# Shaping an antibody Fv against a rhodanese domain protein

The starting design is an antibody Fv whose heavy chain (HC) and light chain (LC) both rest on the target, a rhodanese domain-containing protein from Halobacteriovorax. Every structure here is a model, and every gain, loss or tie is a computational estimate, not a measurement.

Target sequence: MKTILIMISLVLLQSCFAPSKAQNKLQIVKSMGESTAKQFPTVKHLSIEDFEKLEASKYVLVDVRSAPERRVSMLPNAISKSEFEENPSKYQNKTIVTYCTIGYRSSKYAIKLQDKGLKVFSLKESILGWAVREKPLYIEGKETRKVHIYSDAWNFLPEGYTGVYK

Starting design: VH: EVQLQQSGADLVKPGASVKLSCTASGFTIKKKTIHWVKQRPEQGLEWIGRIIPFLGDTKYDPKFQGKATITTDTSSNTAYLQLSSLTSEDTAVYYCASGEFGDGGGLDYWGQGTSVTVSS VL: DIQMTQSPASLSASVGETVTITCRASGNGIYLVAWYQQKQGKSPQLLVYSIDYLADGVPSRFSGSGSGTQYSLKINSLQPEDFGSYYCQHHEDGFYTFGGGTKLEIK

Folding the sequences together gives this model.
Amino acid sequence: MKTILIMISLVLLQSCFAPSKAQNKLQIVKSMGESTAKQFPTVKHLSIEDFEKLEASKYVLVDVRSAPERRVSMLPNAISKSEFEENPSKYQNKTIVTYCTIGYRSSKYAIKLQDKGLKVFSLKESILGWAVREKPLYIEGKETRKVHIYSDAWNFLPEGYTGVYK
Amino acid sequence: EVQLQQSGADLVKPGASVKLSCTASGFTIKKKTIHWVKQRPEQGLEWIGRIIPFLGDTKYDPKFQGKATITTDTSSNTAYLQLSSLTSEDTAVYYCASGEFGDGGGLDYWGQGTSVTVSS
Amino acid sequence: DIQMTQSPASLSASVGETVTITCRASGNGIYLVAWYQQKQGKSPQLLVYSIDYLADGVPSRFSGSGSGTQYSLKINSLQPEDFGSYYCQHHEDGFYTFGGGTKLEIK
């Protein structure tokens, strides 16, 4: 159990009670996602909870990670940045939702799209936020529980998920 | 403006230790990844290691295990590189550099470098 | 134990030419390759990260690409300020390694 999460919980808890490992990992990912989003105040940041309220026909989900990262897994029905850019007019009447690992690259890309007048959100916490909530990931239409992470230090994945960093 | 200001040049004797500093302005090092890089005269860049202060994770190139120690002091917004048991092979310029949140994001800000000369 | 071999070690070119510098990995892996420029006597500067993302302020004549074991930095229409040394850097599992460097000189 990580010292930071134990210290955060101590005000509310007796010494024998500790947050679960899953709750600790969720709080760390939420903290990283929020810190990242605050670096981009002109970007509209969409929580995973609010994203899940969107009608699927009304958005396009764009994975802005590199091809090796995408080959490990993607969010459901996401397209690559390169696929989006091949025909942007196909998505002209849709809300664009960008994501990456934790929100940095997706926020930088969102700025570029906003500068072109497009309606864009960056998905807060991105694929890590998605995975830590135990949501399904896909590669080539098949469900997987593998997620690219940069290194073992980024392994905030819940039990049953595997971080890929090689 | 974002800057990494490094400590001044050091002349040290073989067998001694040196501790180099790298102070950030315009950002908080706890929100970054901090790296140290060695460059011997007329040579390429060698990665020494990095620290992710937010996660408490430090990694070193195996060549520098036992040689280098990377620490931070978030209250002074400063990263440190300590080099021990110095030899002439440690004579180099040492850079600190910062990367965005995430190990693979590249090193977008670099200090000016600190020259360390190890002489008998 | 993956090594990155950068080539060429030196390259002569004229202003206006297009050049390509490569880094090759010794085995398969997931590499988030970055590229740096270093002018003589100066600190390195980031050009490209995560294979094909341009760093802030880097001209669009620079581009990165690659997959598998082969990664490249391309410089279109060389400018006088582009001459200097170039380094690739890979990252795997929190460990970083620089390529050997390429010195790009004016012809």
């Amino acid at each position: 159990m990580k010292t930071i999460l134990i210290m955060i919980s101590l005000v509310l808890l007796q010494s024998c009670f500790a947050p679960s490992k899953a709750q600790n990992k969720l709080q760390i990912v939420k903290s990283m996602g929020e810190s990242t989003a605050k670096q981009f105040p002109t970007v509209k940041h969409l929580s995973i909870e609010d994203f899940e309220k969107l009608e699927a026909s009304k958005y396009v989900l764009v994975d802005v990670r590199s091809a090796p990262e995408r080959r490990v897994s993607m969010l459901p029905n996401a397209i690559s940045k390169s696929e989006f850019e091949e025909n942007p007019s196909k998505y002209q009447n849709k809300t664009i939702v960008t994501y990456c690992t934790i929100g940095y690259r997706s926020s930088k890309y969102a700025i570029k799209l906003q500068d072109k007048g497009l309606k864009v959100f960056s998905l807060k916490e991105s694929i890590l936020g998605w995975a830590v909530r135990e949501k399904p990931l896909y590669i080539e239409g098949k469900e997987t529980r593998k997620v690219h992470i940069y290194s073992d230090a980024w392994n905030f994945l819940p039990e049953g998920y595997t971080g890929v960093y090689k | 403006e974002v800057q990494l200001q490094q400590s001044g040049a050091d002349l040290v004797k073989p067998g001694a230790s040196v501790k180099l500093s790298c102070t950030a302005s315009g950002f908080t090092i706890k929100k970054k990844t901090i790296h140290w890089v060695k460059q011997r005269p007329e040579q390429g860049l060698e990665w020494i290691g990095r620290i992710i202060p937010f996660l408490g994770d430090t990694k070193y190139d195996p060549k520098f295990q036992g040689k280098a120690t990377i620490t931070t002091d978030t209250s002074s917004n400063t990263a440190y590189l300590q080099l021990s048991s110095l030899t002439s092979e440690d004579t180099a310029v040492y850079y600190c550099a910062s990367g965005e949140f995430g190990d693979g994001g590249g090193l977008d800000y670099w200090g000016q470098g600190t020259s360390v000369t190890v002489s008998s | 134990d993956i090594q990155m071999t950068q080539s060429p070690a030196s390259l002569s070119a004229s202003v206006g030419e297009t050049v390509t510098i490569t880094c090759r990995a010794s085995g398969n892996g997931i590499y988030l390759v970055a590229w740096y420029q270093q002018k003589q006597g100066k600190s390195p500067q980031l050009l490209v990260y995560s294979i094909d993302y341009l760093a802030d302020g880097v001209p669009s004549r620079f581009s990165g690409s690659g997959s598998g074991t082969q990664y490249s930095l391309k410089i279109n229409s060389l400018q006088p300020e582009d001459f200097g040394s170039y380094y690739c850097q890979h990252h795997e599992d929190g460990f970083y390694t620089f390529g050997g460097g390429t010195k790009l000189e004016i012809k």

Numbering is sequential along each chain and follows no antibody scheme. Binder residues carry HC or LC, and unmarked residues belong to the target.

HC Phe54 and HC Phe101 lie against Met32 on a target helix, while HC Leu55 covers Ala153 and Phe156 in a loop. The light chain reaches from Val64 and Arg105 across to Tyr150 and Lys166. Each mutant is made from, and compared with, the template: the best design so far.

## The Met32 helix and the light-chain contacts

How does HC p.Lys31Phe compare with the template in affinity? It is predicted to outperform it. In CDR-H1, HC Lys31 only grazes Ser35, whereas phenylalanine lies against Ser31, Met32 and Ser35, so a flat, nonpolar ring seems to suit this helix face. HC Lys32 also gains a hydrogen bond to Gln39, and HC Thr33 and HC Ile52 reach Trp154, although the salt bridge from HC Lys59 to Asp152 is lost. This mutant becomes the template.

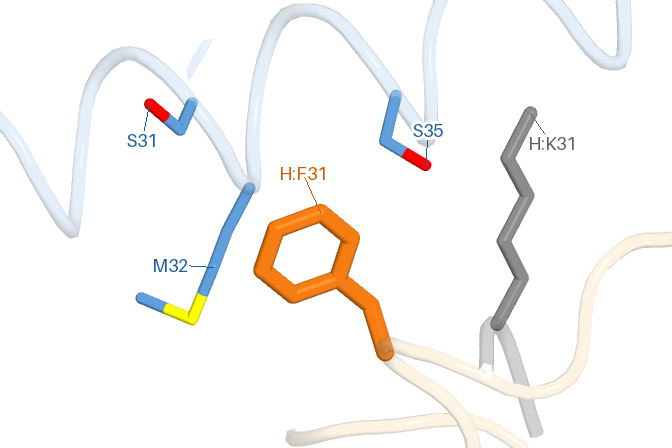
HC p.Lys31Phe beside Ser31, Met32 and Ser35, with the old side chain gray, the new one orange and target residues blue. Throughout, dashed lines are the polar contacts of just the one model drawn; a bond that most other predictions lack is treated as absent in the text.

Is binding preserved, improved or reduced by LC p.Tyr53Trp? Improved, in the prediction. Tryptophan at this CDR-L2 position keeps tyrosine's hydrogen bond to the Val64 backbone and its packing against Val64 and Lys81. The larger ring also reaches Arg105 and Tyr109, which probably accounts for the gain. The mutation is carried forward.

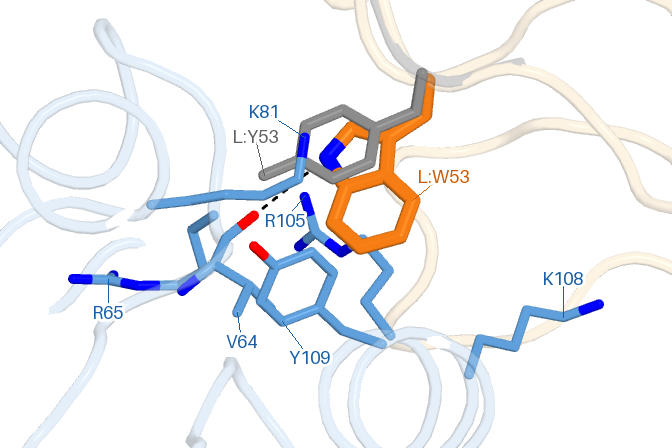
LC p.Tyr53Trp among Val64, Lys81, Arg105 and Tyr109.

Should we expect HC p.Lys32Leu with LC p.Leu32Lys to leave binding intact, or change it? The model has it changing greatly, for the worse. In the template, HC Lys32 bonds to Gln39, and LC Leu32 in CDR-L1 rests on Glu69 and Tyr150. The mutant yields no reliable pose, so its contacts cannot explain the loss or divide the blame. Neither mutation is kept.

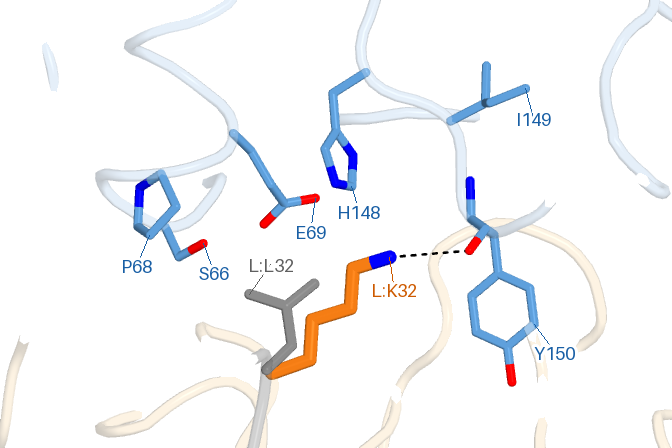
LC p.Leu32Lys near Glu69, His148 and Tyr150.

Where does a mutant with HC p.Phe31Asp, HC p.Asp57Glu and HC p.Gly104Tyr stand relative to the template? Far behind it in predicted binding. HC Asp31 trades the ring's packing along the helix for a hydrogen bond to Ser35. HC Glu57 leans on Ala153, and HC Tyr104 meets the target's Tyr104, Arg105 and Tyr150, but HC Phe54 leaves Ile28, Trp154 and Phe156. The new contacts apparently fail to repay the lost packing, though no single mutation can be blamed. The template stays.

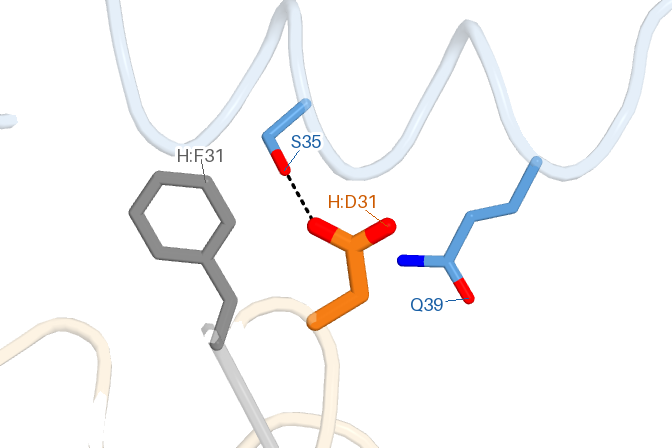
HC p.Phe31Asp near Ser35 and Gln39, with the old binder laid onto the new pose.

## Around Tyr104, Ala153, Trp154 and Lys166

Does HC p.Asp103Tyr favour or disfavour binding? It is predicted to disfavour it, and is dropped. Both side chains at this CDR-H3 position lie against Tyr104, so the ring finds no new partner. The contacts do not explain the decline, though losing a negative charge near Arg105 and Lys108 could matter.

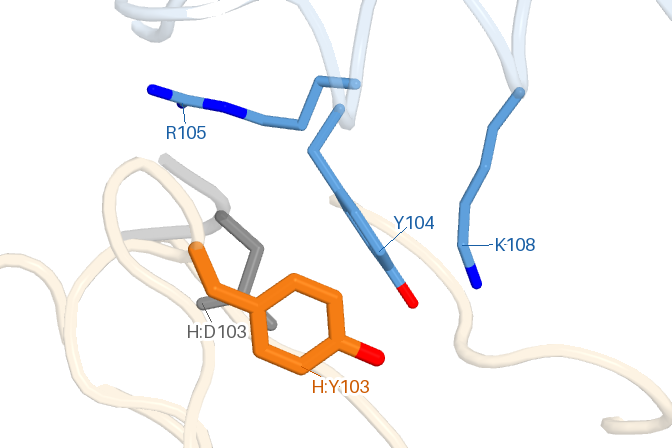
HC p.Asp103Tyr beside Tyr104, Arg105 and Lys108.

What happens to binding with HC p.Asp57Arg? It is expected to stay about the same. Aspartate in CDR-H2 just brushes Ala153; arginine settles against it, and HC Phe54 picks up Met32. Tolerance of a charge reversal suggests that this position contributes little. The template keeps its aspartate.

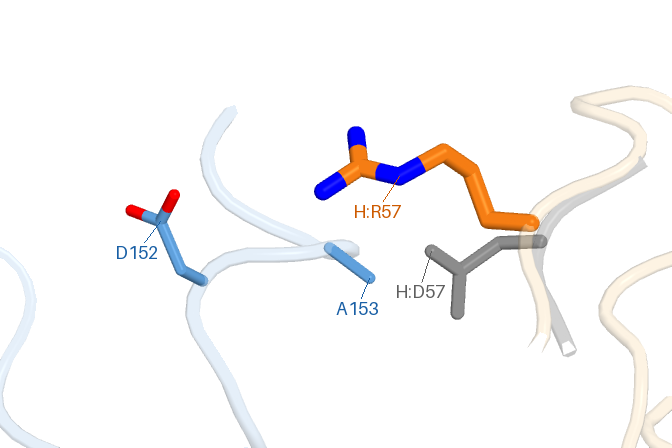
HC p.Asp57Arg next to Asp152 and Ala153.

How does HC p.Ile52Ala with LC p.Trp53Met measure up to the template? Its predicted affinity falls far short. HC Ala52 still touches Trp154, but HC Phe54 loses that residue and HC Phe101 loses Ile102. LC Met53 retains only Arg105, giving up the Val64 hydrogen bond and the packing on Val64, Lys81 and Tyr109. Losing the tryptophan's broad ring is a plausible cause, though the alanine may share the cost. Both are discarded.

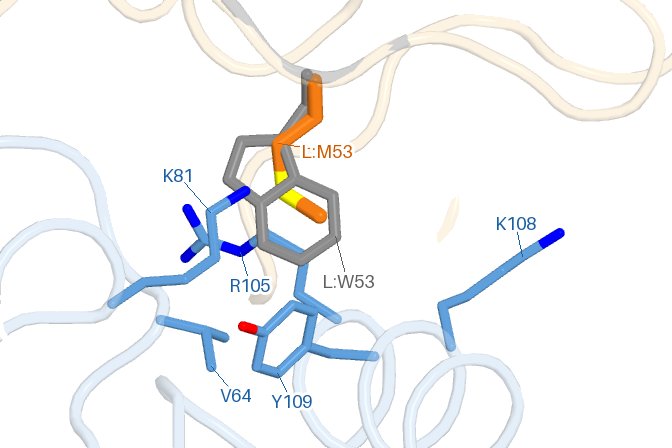
LC p.Trp53Met with Val64, Lys81, Arg105 and Tyr109.

Does LC p.Glu92Tyr preserve, improve or reduce binding? It roughly preserves it, by the computed estimate. Glutamate in CDR-L3 skims Tyr165 and Lys166, while tyrosine rests against Lys166, and HC Phe54 again gains Met32. The extra packing may merely offset the loss of a negative charge near the lysine. The template is unchanged.

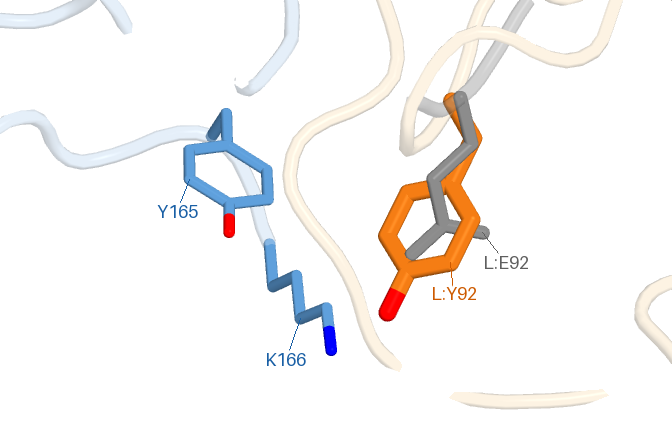
LC p.Glu92Tyr beside Tyr165 and Lys166.

## The polar contacts at Arg105 and Gln39

Will LC p.Ser50Glu leave binding intact, or change it? The prediction is a change for the worse. Serine in CDR-L2 hydrogen-bonds to Arg105. Glutamate forms a salt bridge there, but also brings its charge close to the similarly charged Glu69. Elsewhere, HC Phe31 slips off Ser31 and Met32, and HC Thr33 off Trp154. Repulsion and added bulk may outweigh the salt bridge, and serine stays.

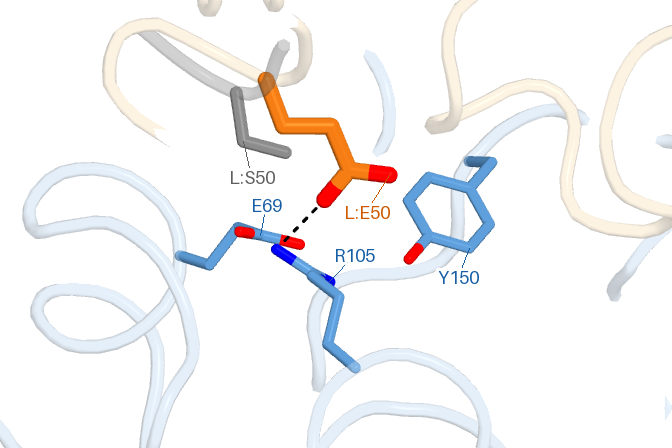
LC p.Ser50Glu with Glu69, Arg105 and Tyr150.

Where does HC p.Lys32Phe stand against the template? Far behind in modelled binding, so it is dropped. The ring touches Gln39 but cannot replace lysine's hydrogen bond. HC Phe31 again loses Ser31 and Met32, and HC Thr33 loses Trp154, suggesting that CDR-H1 as a whole is unsettled. New hydrogen bonds from HC Asp103 to Tyr150 and the Arg105 backbone do not rescue it.

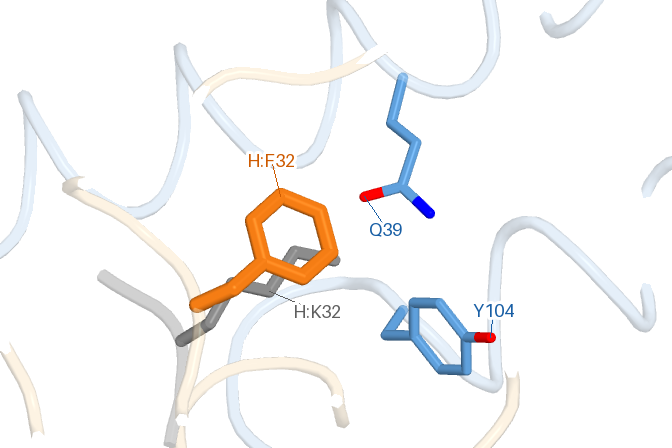
HC p.Lys32Phe near Gln39 and Tyr104.

Do HC p.Lys32Asn, HC p.Asp57Leu and HC p.Phe101Ile together favour or disfavour binding? They strongly disfavour it in the prediction. The short HC Asn32 hardly reaches Gln39, and the same CDR-H1 packing is lost. HC Leu57 rests on Ala153. HC Ile101 keeps Met32 and Trp154 but gives up Thr101, Ile102, Leu128 and Tyr150. The missing lysine is a suspect, given the previous mutant, but the effects cannot be separated. None is retained.

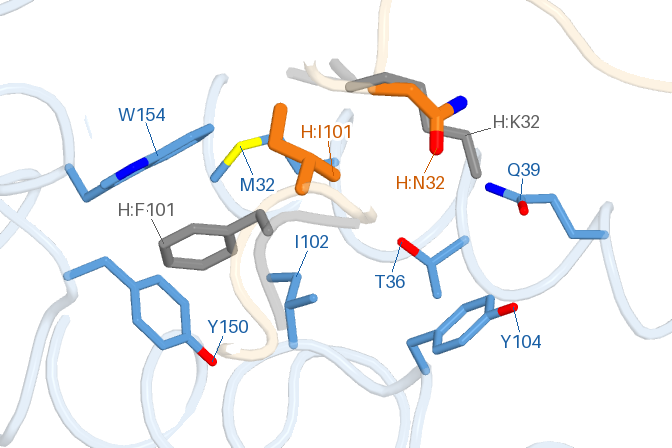
HC p.Phe101Ile and HC p.Lys32Asn with Met32, Gln39, Ile102, Tyr150 and Trp154.

## The Trp154 pocket and its surroundings

What happens to binding when HC p.Phe101Leu joins LC p.Leu32Ile? It is predicted to go up. Like isoleucine before it, HC Leu101 in CDR-H3 keeps only Met32 and Trp154, so that smaller footprint need not be harmful. LC Ile32 holds Glu69 but leaves Tyr150, which gains a backbone hydrogen bond with LC Asp93. HC Phe54 picks up Met32 as HC Phe31 releases it, and HC Thr33 and HC Ile52 leave Trp154. These mixed shifts do not clearly explain the gain or credit either mutation. Both enter the template.

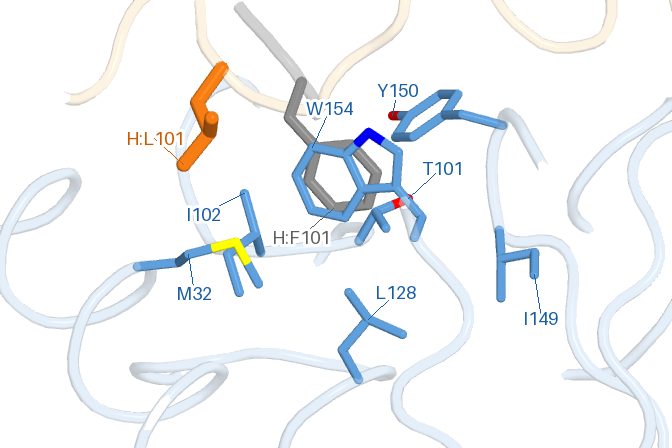
HC p.Phe101Leu among Met32, Ile102, Leu128, Tyr150 and Trp154.

How does the combination of HC p.Phe31Lys, HC p.Leu101Phe and LC p.Trp53Tyr compare with the template? It falls far short in computed affinity. All three restore starting residues. HC Lys31 only skims Ser35 and Gln39, HC Phe101 finds no partners beyond leucine's, and LC Tyr53 loses Arg105 and Tyr109. This agrees with the earlier individual gains from HC Phe31 and LC Trp53, and the template stands.

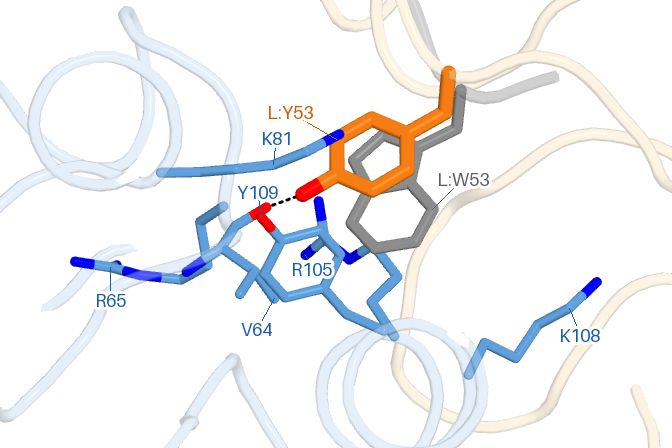
LC p.Trp53Tyr beside Val64, Lys81, Arg105 and Tyr109.

Is binding preserved, improved or reduced after HC p.Lys32Arg? Reduced, according to the model. Arginine keeps the positive charge but scarcely meets Gln39, and the hydrogen bond disappears. Lysine's particular reach and shape seem to matter beyond its charge, and it stays.

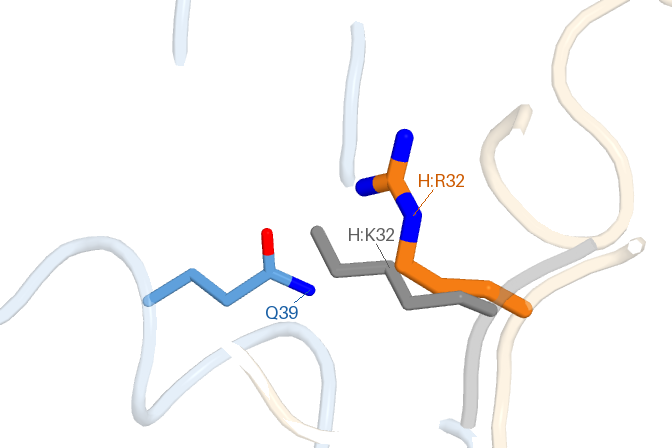
HC p.Lys32Arg beside Gln39.

Should we expect LC p.Ile30Phe to leave binding intact, or alter it? It is predicted to alter it for the worse. Isoleucine in CDR-L1 sits against His148 and Lys166. Phenylalanine keeps Lys166 and reaches Pro68, Val72 and Val164, but abandons His148. The wider footprint makes the decline hard to explain, though the ring may simply fit less well. The mutation is dropped.

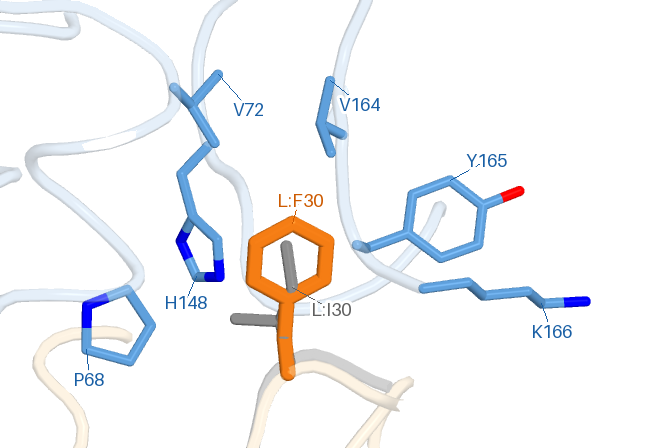
LC p.Ile30Phe among Pro68, Val72, His148, Val164 and Lys166.

Where does the mutant with HC p.Gly102Leu, LC p.His91Asp and LC p.Glu92Tyr stand? Ahead of the template in predicted binding. HC Gly102 offers just a backbone hydrogen bond to Tyr150. Leucine nestles against Thr101, Ile102, Tyr150 and Trp154, and its backbone bonds to Arg105. HC Thr33, HC Ile52 and HC Phe54 also meet Trp154. LC Asp91 has less contact with Tyr150 than histidine does, and LC Tyr92, neutral alone in an earlier template, rests on Lys166. Filling the largely nonpolar pocket is a plausible explanation, but no mutant isolates it. All three are carried forward.

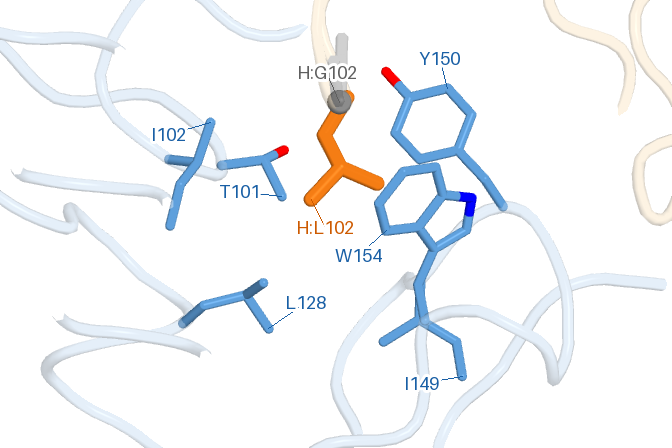
HC p.Gly102Leu with Thr101, Ile102, Tyr150 and Trp154.

Does LC p.Ser50Ile favour or disfavour binding? The prediction is that it disfavours it. Isoleucine replaces the hydrogen bond to Arg105 with packing. HC Asp103 gains hydrogen bonds to Thr101, but the backbones of HC Leu102 and HC Gly104 lose theirs to Arg105 and Tyr150, and HC Phe54 leaves Trp154. Since glutamate also fares worse, this site appears to prefer a small polar residue. Serine is kept.

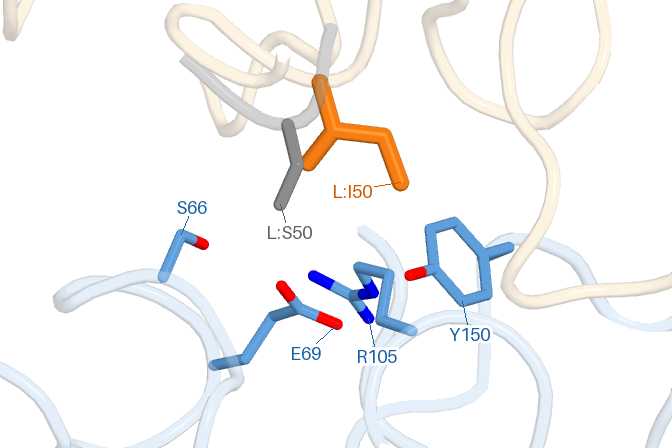
LC p.Ser50Ile near Glu69, Arg105 and Tyr150.

## What this target wants

The best design carries HC p.Lys31Phe, HC p.Phe101Leu, HC p.Gly102Leu, LC p.Leu32Ile, LC p.Tyr53Trp, LC p.His91Asp and LC p.Glu92Tyr. It is predicted to bind far better than the starting design, with a confidently modelled interface.

Final design: VH: EVQLQQSGADLVKPGASVKLSCTASGFTIKFKTIHWVKQRPEQGLEWIGRIIPFLGDTKYDPKFQGKATITTDTSSNTAYLQLSSLTSEDTAVYYCASGELLDGGGLDYWGQGTSVTVSS VL: DIQMTQSPASLSASVGETVTITCRASGNGIYIVAWYQQKQGKSPQLLVYSIDWLADGVPSRFSGSGSGTQYSLKINSLQPEDFGSYYCQHDYDGFYTFGGGTKLEIK

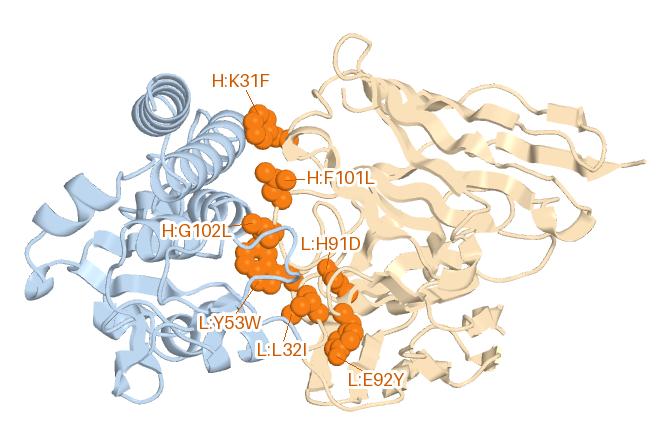
The whole final complex, with the target pale blue, the binder pale orange and side chains that differ from the start as orange spheres.

The predictions favour an aromatic ring at HC position 31, against the Ser31 to Ser35 helix face, and tryptophan at LC position 53, spanning Val64, Lys81 and Arg105. Each is supported by a single mutation. They also favour nonpolar packing around Met32, Ile102, Tyr150 and Trp154, supplied by HC Ile52, HC Phe54, HC Leu101 and HC Leu102, although the leucines improve the design only in combination with other mutations.

Among polar contacts, they favour lysine at HC position 32 for Gln39 and serine at LC position 50 for Arg105. HC position 57 and LC position 92 appear more forgiving. The predictions argue against disturbing those hydrogen bonds, placing a glutamate at LC position 50 near Glu69, or adding rings at HC position 103 and LC position 30, where greater bulk lowers the expected affinity.